# Changes to a nanobody against a Bacillales response regulator receiver domain

The target was a response regulator receiver domain-containing protein from Bacillales.

Target sequence: MIVEDDRKIAGYLYDFIEKYGYDVLTVDNFENLMDSFRAFRPDLVLLDINLPSFDGFYWCRQIRLESICPVIFISARTGEMDQVMALENGGDDFITKPFHPDVVMAKIRSQVRRAYGEYAVAHQERILQEEGTA

Starting nanobody, numbered sequentially along the chain: QVQLAETGGGLVQPGGARTLSCAASESLLGNYALGWYRQAPGKPRELVAEIFPAGWAYYGDSLKGRFTISRDNAANTVNLQMNNLAPEDTALYYCNADYFTGFDSTDYWGQGTQVTVSS

The predicted pose of the binder on its target:
């Protein structure tokens, strides 16, 4: 799920993430992001800090009331204090603007693999081995 | 070289419909946001619609849901379907290609096609 109010950045993110085979939602309601979150049930959220109405730190806290879904912040700020605030608000990683697609995809794959992929892959292989011995 | 050629302009009666087409060179495949802008006399150029390579579309605020952008990859065209046209839609319509990478942007523009809605 992409939470970014700049259409050029949102479209750029949508483009290269979708190209890698992910199902992508770009949020268009920044007043109640949790409706989109509950409806889409994302496996990962890219969350810009600077948003209309409420900032990304607020929305990350709302997500954490309901989910341990990986949250990667997107920030134009590169200060160490911004990184501390991201971690204190329950974020799992951050990406600085401007960003390179390879860095974004590497961070997404890392978070998805840590949260879901290794367990899902190991579980899938175990099922196949047990069926094959039958 | 990026090249854009607009077609489909002309005179239209109020309430009418028209499809604008922009022929894009093959070098635009995969990496350019393709869009339509318009400029009426004495007014600034404004965004009408834009479609990203993966198919996500964005529309300017002034369109009232009457316009639809689509991408035809087989024909290498981007099309703008305009419905319920009114005199305020009279403008020179431009095709645009935007190569947006790493927060750098390179724009290419067509020559424009005139749409005139008679009063």

All structures and outcomes here were predicted by computation, and none was measured experimentally.

## Glu50 to Tyr, Trp56 to Thr, Thr101 to Trp

In the binder's CDR2, Glu50 formed a salt bridge with target Arg7, and Trp56 lay across target Arg7, Ala10, Gly11, Tyr14 and Thr26. Thr101 in CDR3 grazed target Tyr12. Replacing all three gave a poorer predicted binder, with no reliable pose. Losing the charge pair may have contributed.

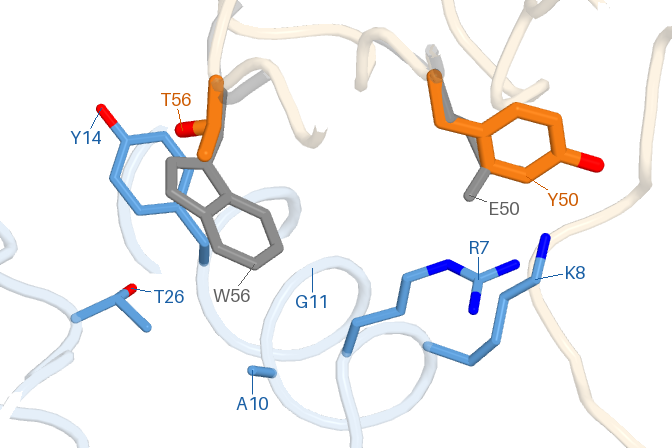
Trp56 to Thr and Glu50 to Tyr, overlaid on the parent pose, with old side chains gray, new ones orange and target residues, including Arg7 and Tyr14, blue. Dashes in these pictures mark polar contacts in a single prediction; the text goes by what most predictions agree on, which may be fewer bonds.

## Ser105 to Asp

Ser105 in CDR3 had no lasting contact with the target. The Asp variant ranked worse and could not be placed confidently. Possibly a second acid was unwelcome in a loop where binder Asp98 already paired with target Lys8.

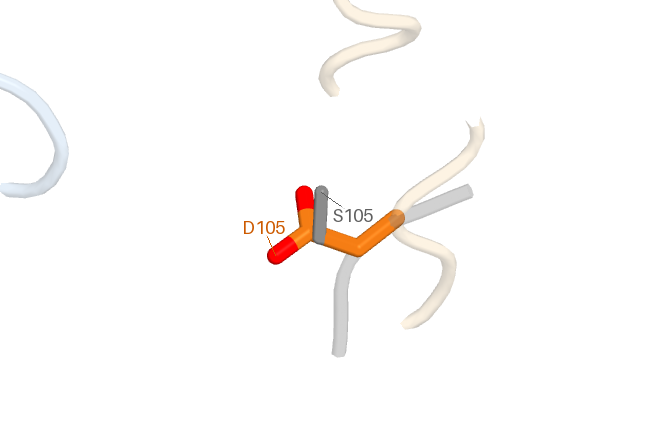
Ser105 to Asp, with no target residue near enough to draw.

## Phe52 to Leu, Ala54 to His, Phe103 to Leu

Binder Phe52 rested against target Lys8 and Gly11, while Ala54 touched Tyr14 and Asp15 and hydrogen-bonded to the latter through the backbone. Phe103 in CDR3 met target Ile9, Lys97 and Pro98. This variant ranked worse, and its pose was uncertain. It may have suffered from losing two flat rings or from crowding at position 54.

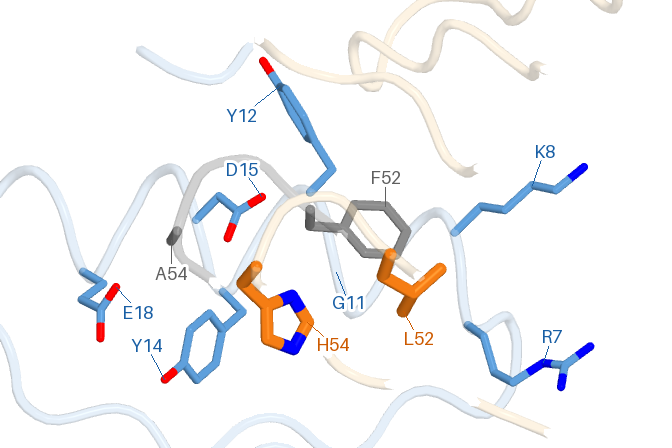
Ala54 to His and Phe52 to Leu near target Lys8, Gly11, Tyr14 and Asp15.

## Glu50 to Ile, Tyr58 to His

Both CDR2 residues engaged target Arg7, Glu50 by charge and Tyr58 by packing. The result was a poorer predicted binder without a dependable pose. Ile could not offset the arginine's charge and His offered a smaller ring, so either might have been responsible.

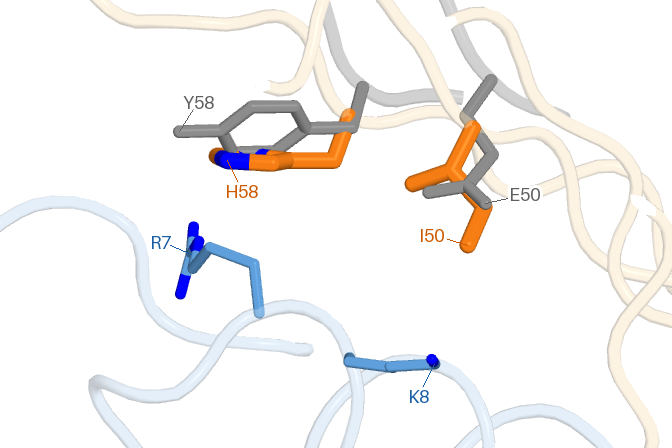
Glu50 to Ile and Tyr58 to His beside target Arg7 and Lys8.

## Trp56 to Leu, Asp98 to Asn, Gly102 to Phe

Binder Trp56 covered the target patch around Tyr14, Asp98 paired with target Lys8, and Gly102 in CDR3 only brushed target Tyr12 and Pro98. The variant ranked better and became the parent sequence.

Leu56 retained only Tyr14, and Asn98 held Lys8 by a hydrogen bond. Phe102 reached target Ile9 and the loop residues Lys97, Pro98 and Phe99, while binder Gly30 gained a backbone hydrogen bond to target Lys19. Covering that largely nonpolar patch with a ring was a plausible source of the gain, although no change was tested alone.

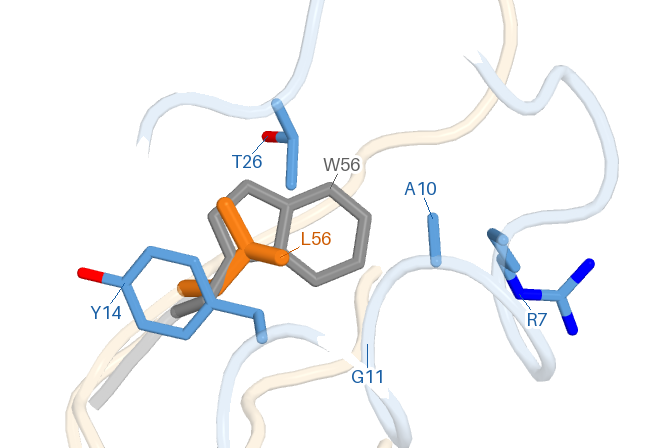
Trp56 to Leu near target Arg7, Tyr14 and Thr26.

## Tyr58 to Ile, Asn98 to Tyr

In the new parent sequence, Tyr58 leaned on target Arg7 and Asn98 hydrogen-bonded to target Lys8. Changing both produced a much poorer predicted binder with no credible pose. Ile lacked an aromatic face for the arginine, and Tyr may have been too bulky beside the lysine.

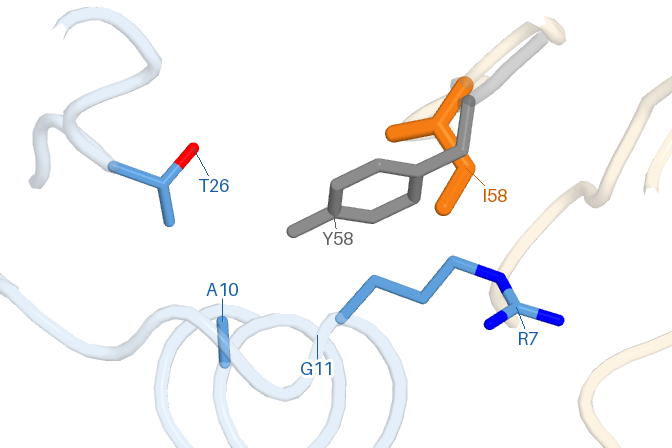
Tyr58 to Ile near target Arg7, Ala10 and Thr26.

## Ala54 to Asp, Tyr58 to Arg, Phe103 to Tyr

Binder Ala54 sat against target Tyr14 and Asp15, Tyr58 against Arg7, and Phe103 now against Pro98, Phe99 and His100. The combination ranked far worse and had no clear pose. Repulsion was a likely factor, since an acid was placed by target Asp15 and a base by target Arg7.

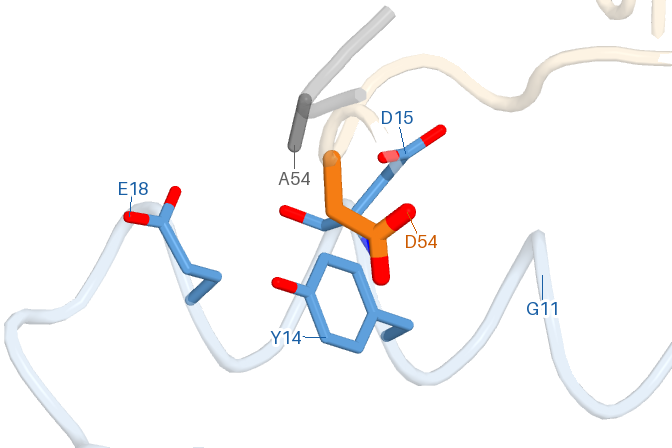
Ala54 to Asp, overlaid on the parent pose, near target Tyr14, Asp15 and Glu18.

## Leu56 to Asp

Leu56 in CDR2 touched the ring of target Tyr14. With Asp there, the design was a far poorer predicted binder, and its placement became unreliable. A short, charged side chain probably could not cover the ring as the hydrophobic Leu had.

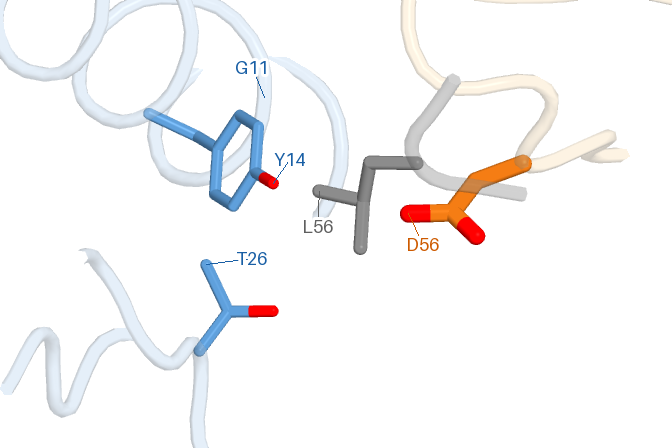
Leu56 to Asp near target Gly11, Tyr14 and Thr26.

## Gly30 to Asp, Tyr58 to Asp, Asn98 to Trp

Gly30 in CDR1 made a backbone hydrogen bond to target Lys19, while binder Tyr58 and Asn98 contacted target Arg7 and Lys8, respectively. The variant ranked much worse, with no trustworthy pose. Acids near basic target residues did not rescue it, perhaps because the Tyr58 ring was gone or Trp98 was too large.

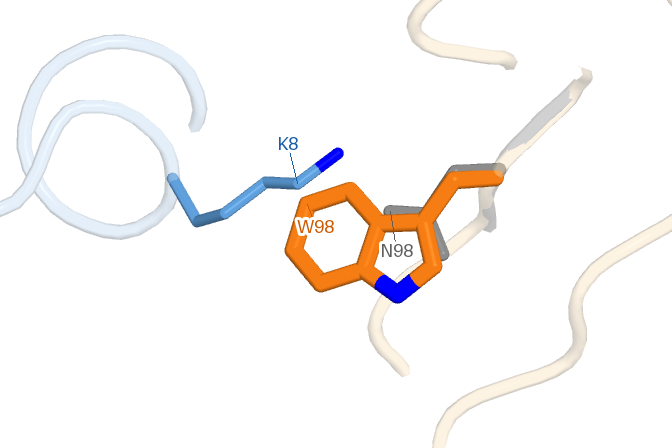
Asn98 to Trp, overlaid on the parent pose, beside target Lys8.

## Phe100 to Val, Phe103 to Asn

In CDR3, Phe100 nestled against Lys8, Ile9 and Tyr12 of the target helix, and Phe103 lay along target Pro98, Phe99 and His100. A much poorer predicted binder resulted, without a settled pose. Removing both rings presumably stripped away much of the loop's hydrophobic surface.

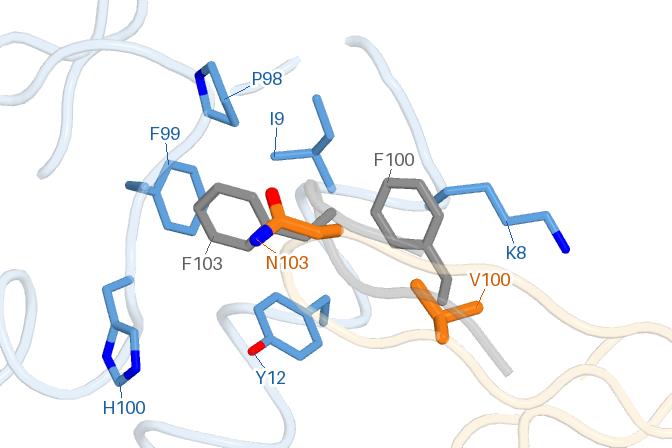
Phe100 to Val and Phe103 to Asn near target Ile9, Tyr12, Pro98 and Phe99.

## Phe100 to Leu

Here only binder Phe100 changed, at its site against target Lys8, Ile9 and Tyr12. The variant ranked far worse and could not be positioned reliably. Because Leu is also hydrophobic, the site seemed to need the size or flat shape of the ring.

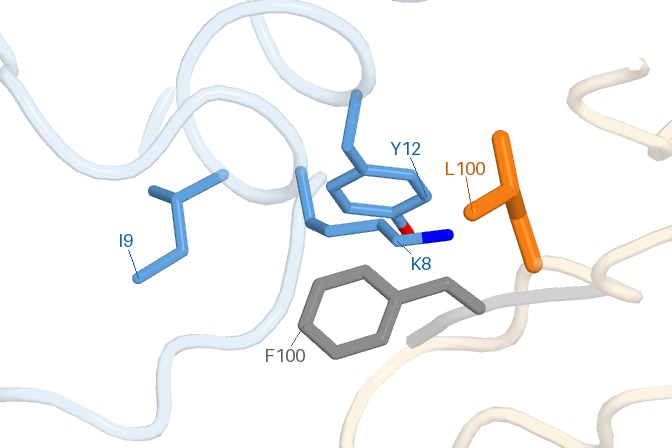
Phe100 to Leu beside target Lys8, Ile9 and Tyr12.

## Leu34 to Met

Leu34 in CDR1 made no persistent target contact. Met gave a better predicted binder, which became the parent sequence. It made no steady contact either, and the bond from binder Gly30 to target Lys19 disappeared. The contacts did not explain the gain, though this usually buried position might have influenced how the loops sat.

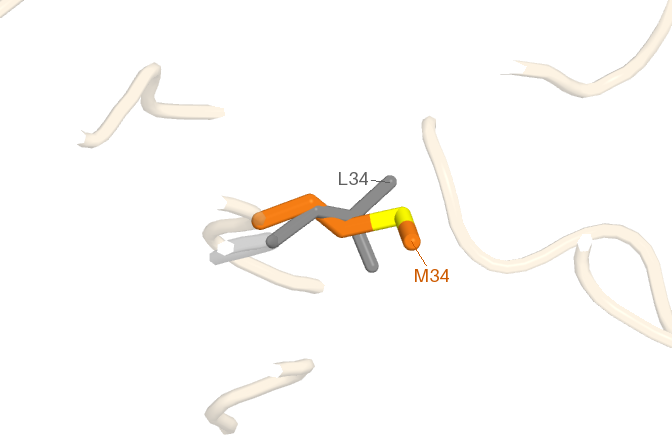
Leu34 to Met, with no target residue close enough to show.

## Leu56 to Met, Phe102 to Ile

Binder Leu56 now touched target Tyr14 and Thr26, and Phe102 contacted target Ile9, Tyr12, Lys97, Pro98 and Phe99. Together the changes ranked much worse, leaving the pose in doubt. Both kept hydrophobic character, which suggested that shape mattered, perhaps because branched Ile could not span the same patch.

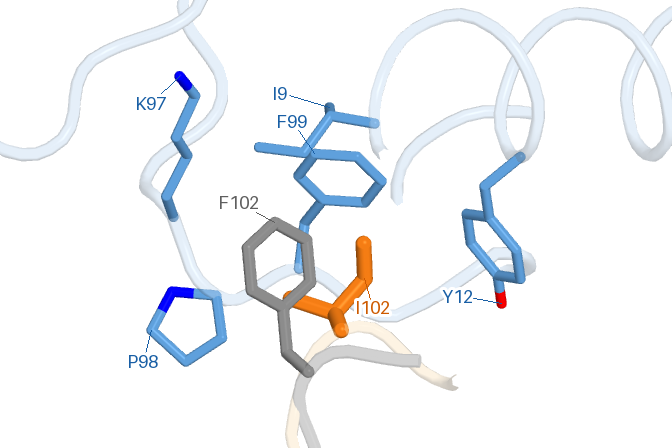
Phe102 to Ile near target Ile9, Tyr12 and Lys97 to Phe99.

## Tyr58 to Leu, Phe102 to Tyr

Binder Tyr58 flanked target Arg7, and Phe102 sat between the target's helix and its Lys97 to Phe99 loop. This was a far poorer predicted binder, with no convincing pose. The cost could have come from losing the ring at 58 or from burying a hydroxyl at 102.

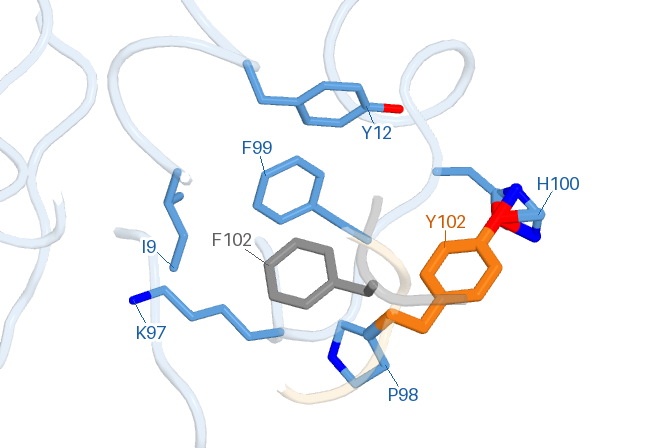
Phe102 to Tyr near target Ile9, Tyr12, Pro98 and Phe99.

## Tyr58 to Trp, Thr101 to Met

Binder Tyr58 contacted target Arg7, and Thr101 by now rested on target Tyr12. Enlarging both gave a variant that ranked far worse and lacked a reliable placement. One or both sites may have had little spare room.

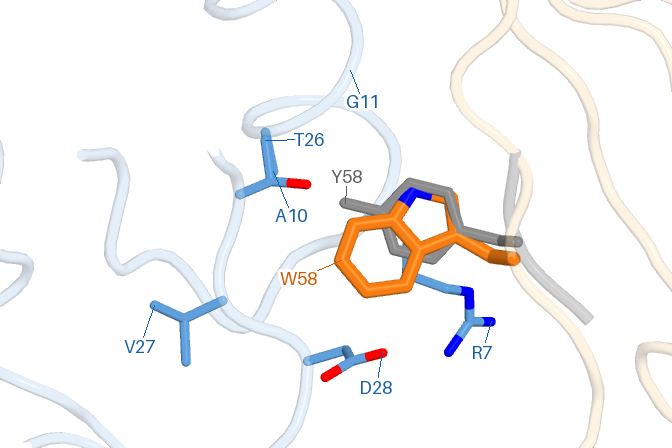
Tyr58 to Trp near target Arg7, Thr26 and Asp28.

## Tyr58 to Pro, Phe102 to Trp, Asp107 to Asn

Binder Tyr58 lay against target Arg7 and Phe102 against the patch around target Ile9 and Pro98, whereas Asp107 in CDR3 had no stable contact. The variant was a much poorer predicted binder, and its pose was unresolved. Pro may have distorted the CDR2 strand, or Trp may have overfilled its site.

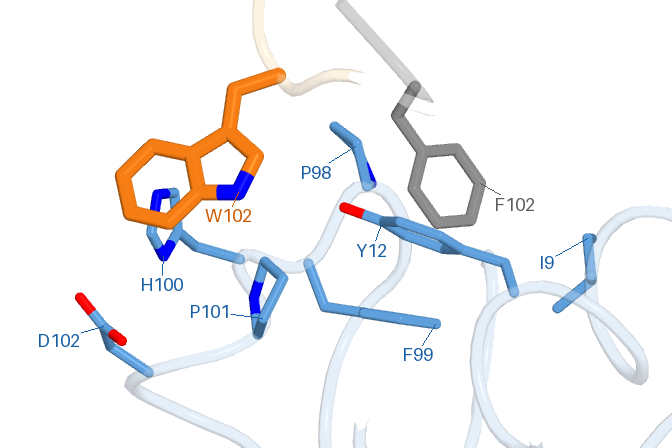
Phe102 to Trp, overlaid on the parent pose, near target Ile9, Tyr12, Pro98 and Phe99.

## Pro53 to Tyr, Ser105 to Asp

Pro53 in CDR2 touched target Asp15, and binder Ser105 still had no regular partner. This pair ranked better and was kept.

Tyr53 formed a backbone hydrogen bond to Asp15, plausibly using the amide hydrogen that proline lacks. Asp105 packed against target Lys8 and made a salt bridge with it, while binder Thr101 lost contact with Tyr12. Ser105 to Asp had ranked worse in the starting design, so the earlier replacement of Asp98 may have freed Lys8 for it. Alternatively, Tyr53 may have supplied the gain.

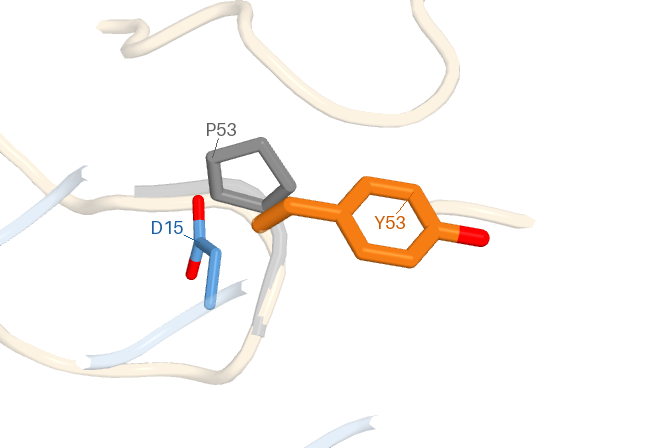
Pro53 to Tyr beside target Asp15.

## What the target wanted from a binder

The best design carried Leu34 to Met, Pro53 to Tyr, Trp56 to Leu, Asp98 to Asn, Gly102 to Phe and Ser105 to Asp. It ranked far better than the start and had a confidently predicted interface.

Final sequence: QVQLAETGGGLVQPGGARTLSCAASESLLGNYAMGWYRQAPGKPRELVAEIFYAGLAYYGDSLKGRFTISRDNAANTVNLQMNNLAPEDTALYYCNANYFTFFDDTDYWGQGTQVTVSS

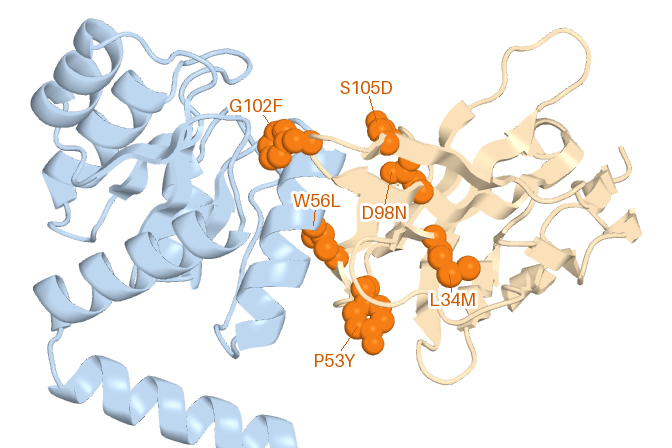
The final complex, with the target pale blue, the binder pale orange and side chains that differ from the start as orange spheres.

The predictions favored aromatic CDR3 residues over the target's nonpolar patch: Phe100 against Lys8, Ile9 and Tyr12, Phe102 between the helix and the Lys97 to Phe99 loop, and Phe103 on Pro98. In CDR2, they favored Phe52 over target Gly11, a small Ala54 and a hydrophobic Leu56 against target Tyr14, and backbone hydrogen bonds from positions 53 and 54 to target Asp15. Met34 was preferred to Leu away from the interface.

The favored design also paired charges, with binder Glu50 on target Arg7, Asp105 on Lys8 and framework Lys64 on Asp28. Binder Tyr37, Leu47 and Tyr58 further surrounded Arg7.

The clearest changes to avoid were Leu at 100 and Asp at 56, each unfavorable alone, along with adding Asp105 to the Asp98-containing starting design. Variants that replaced Glu50, Tyr58 or Phe102, or put a large ring at 98, all ranked worse, although each carried other changes too.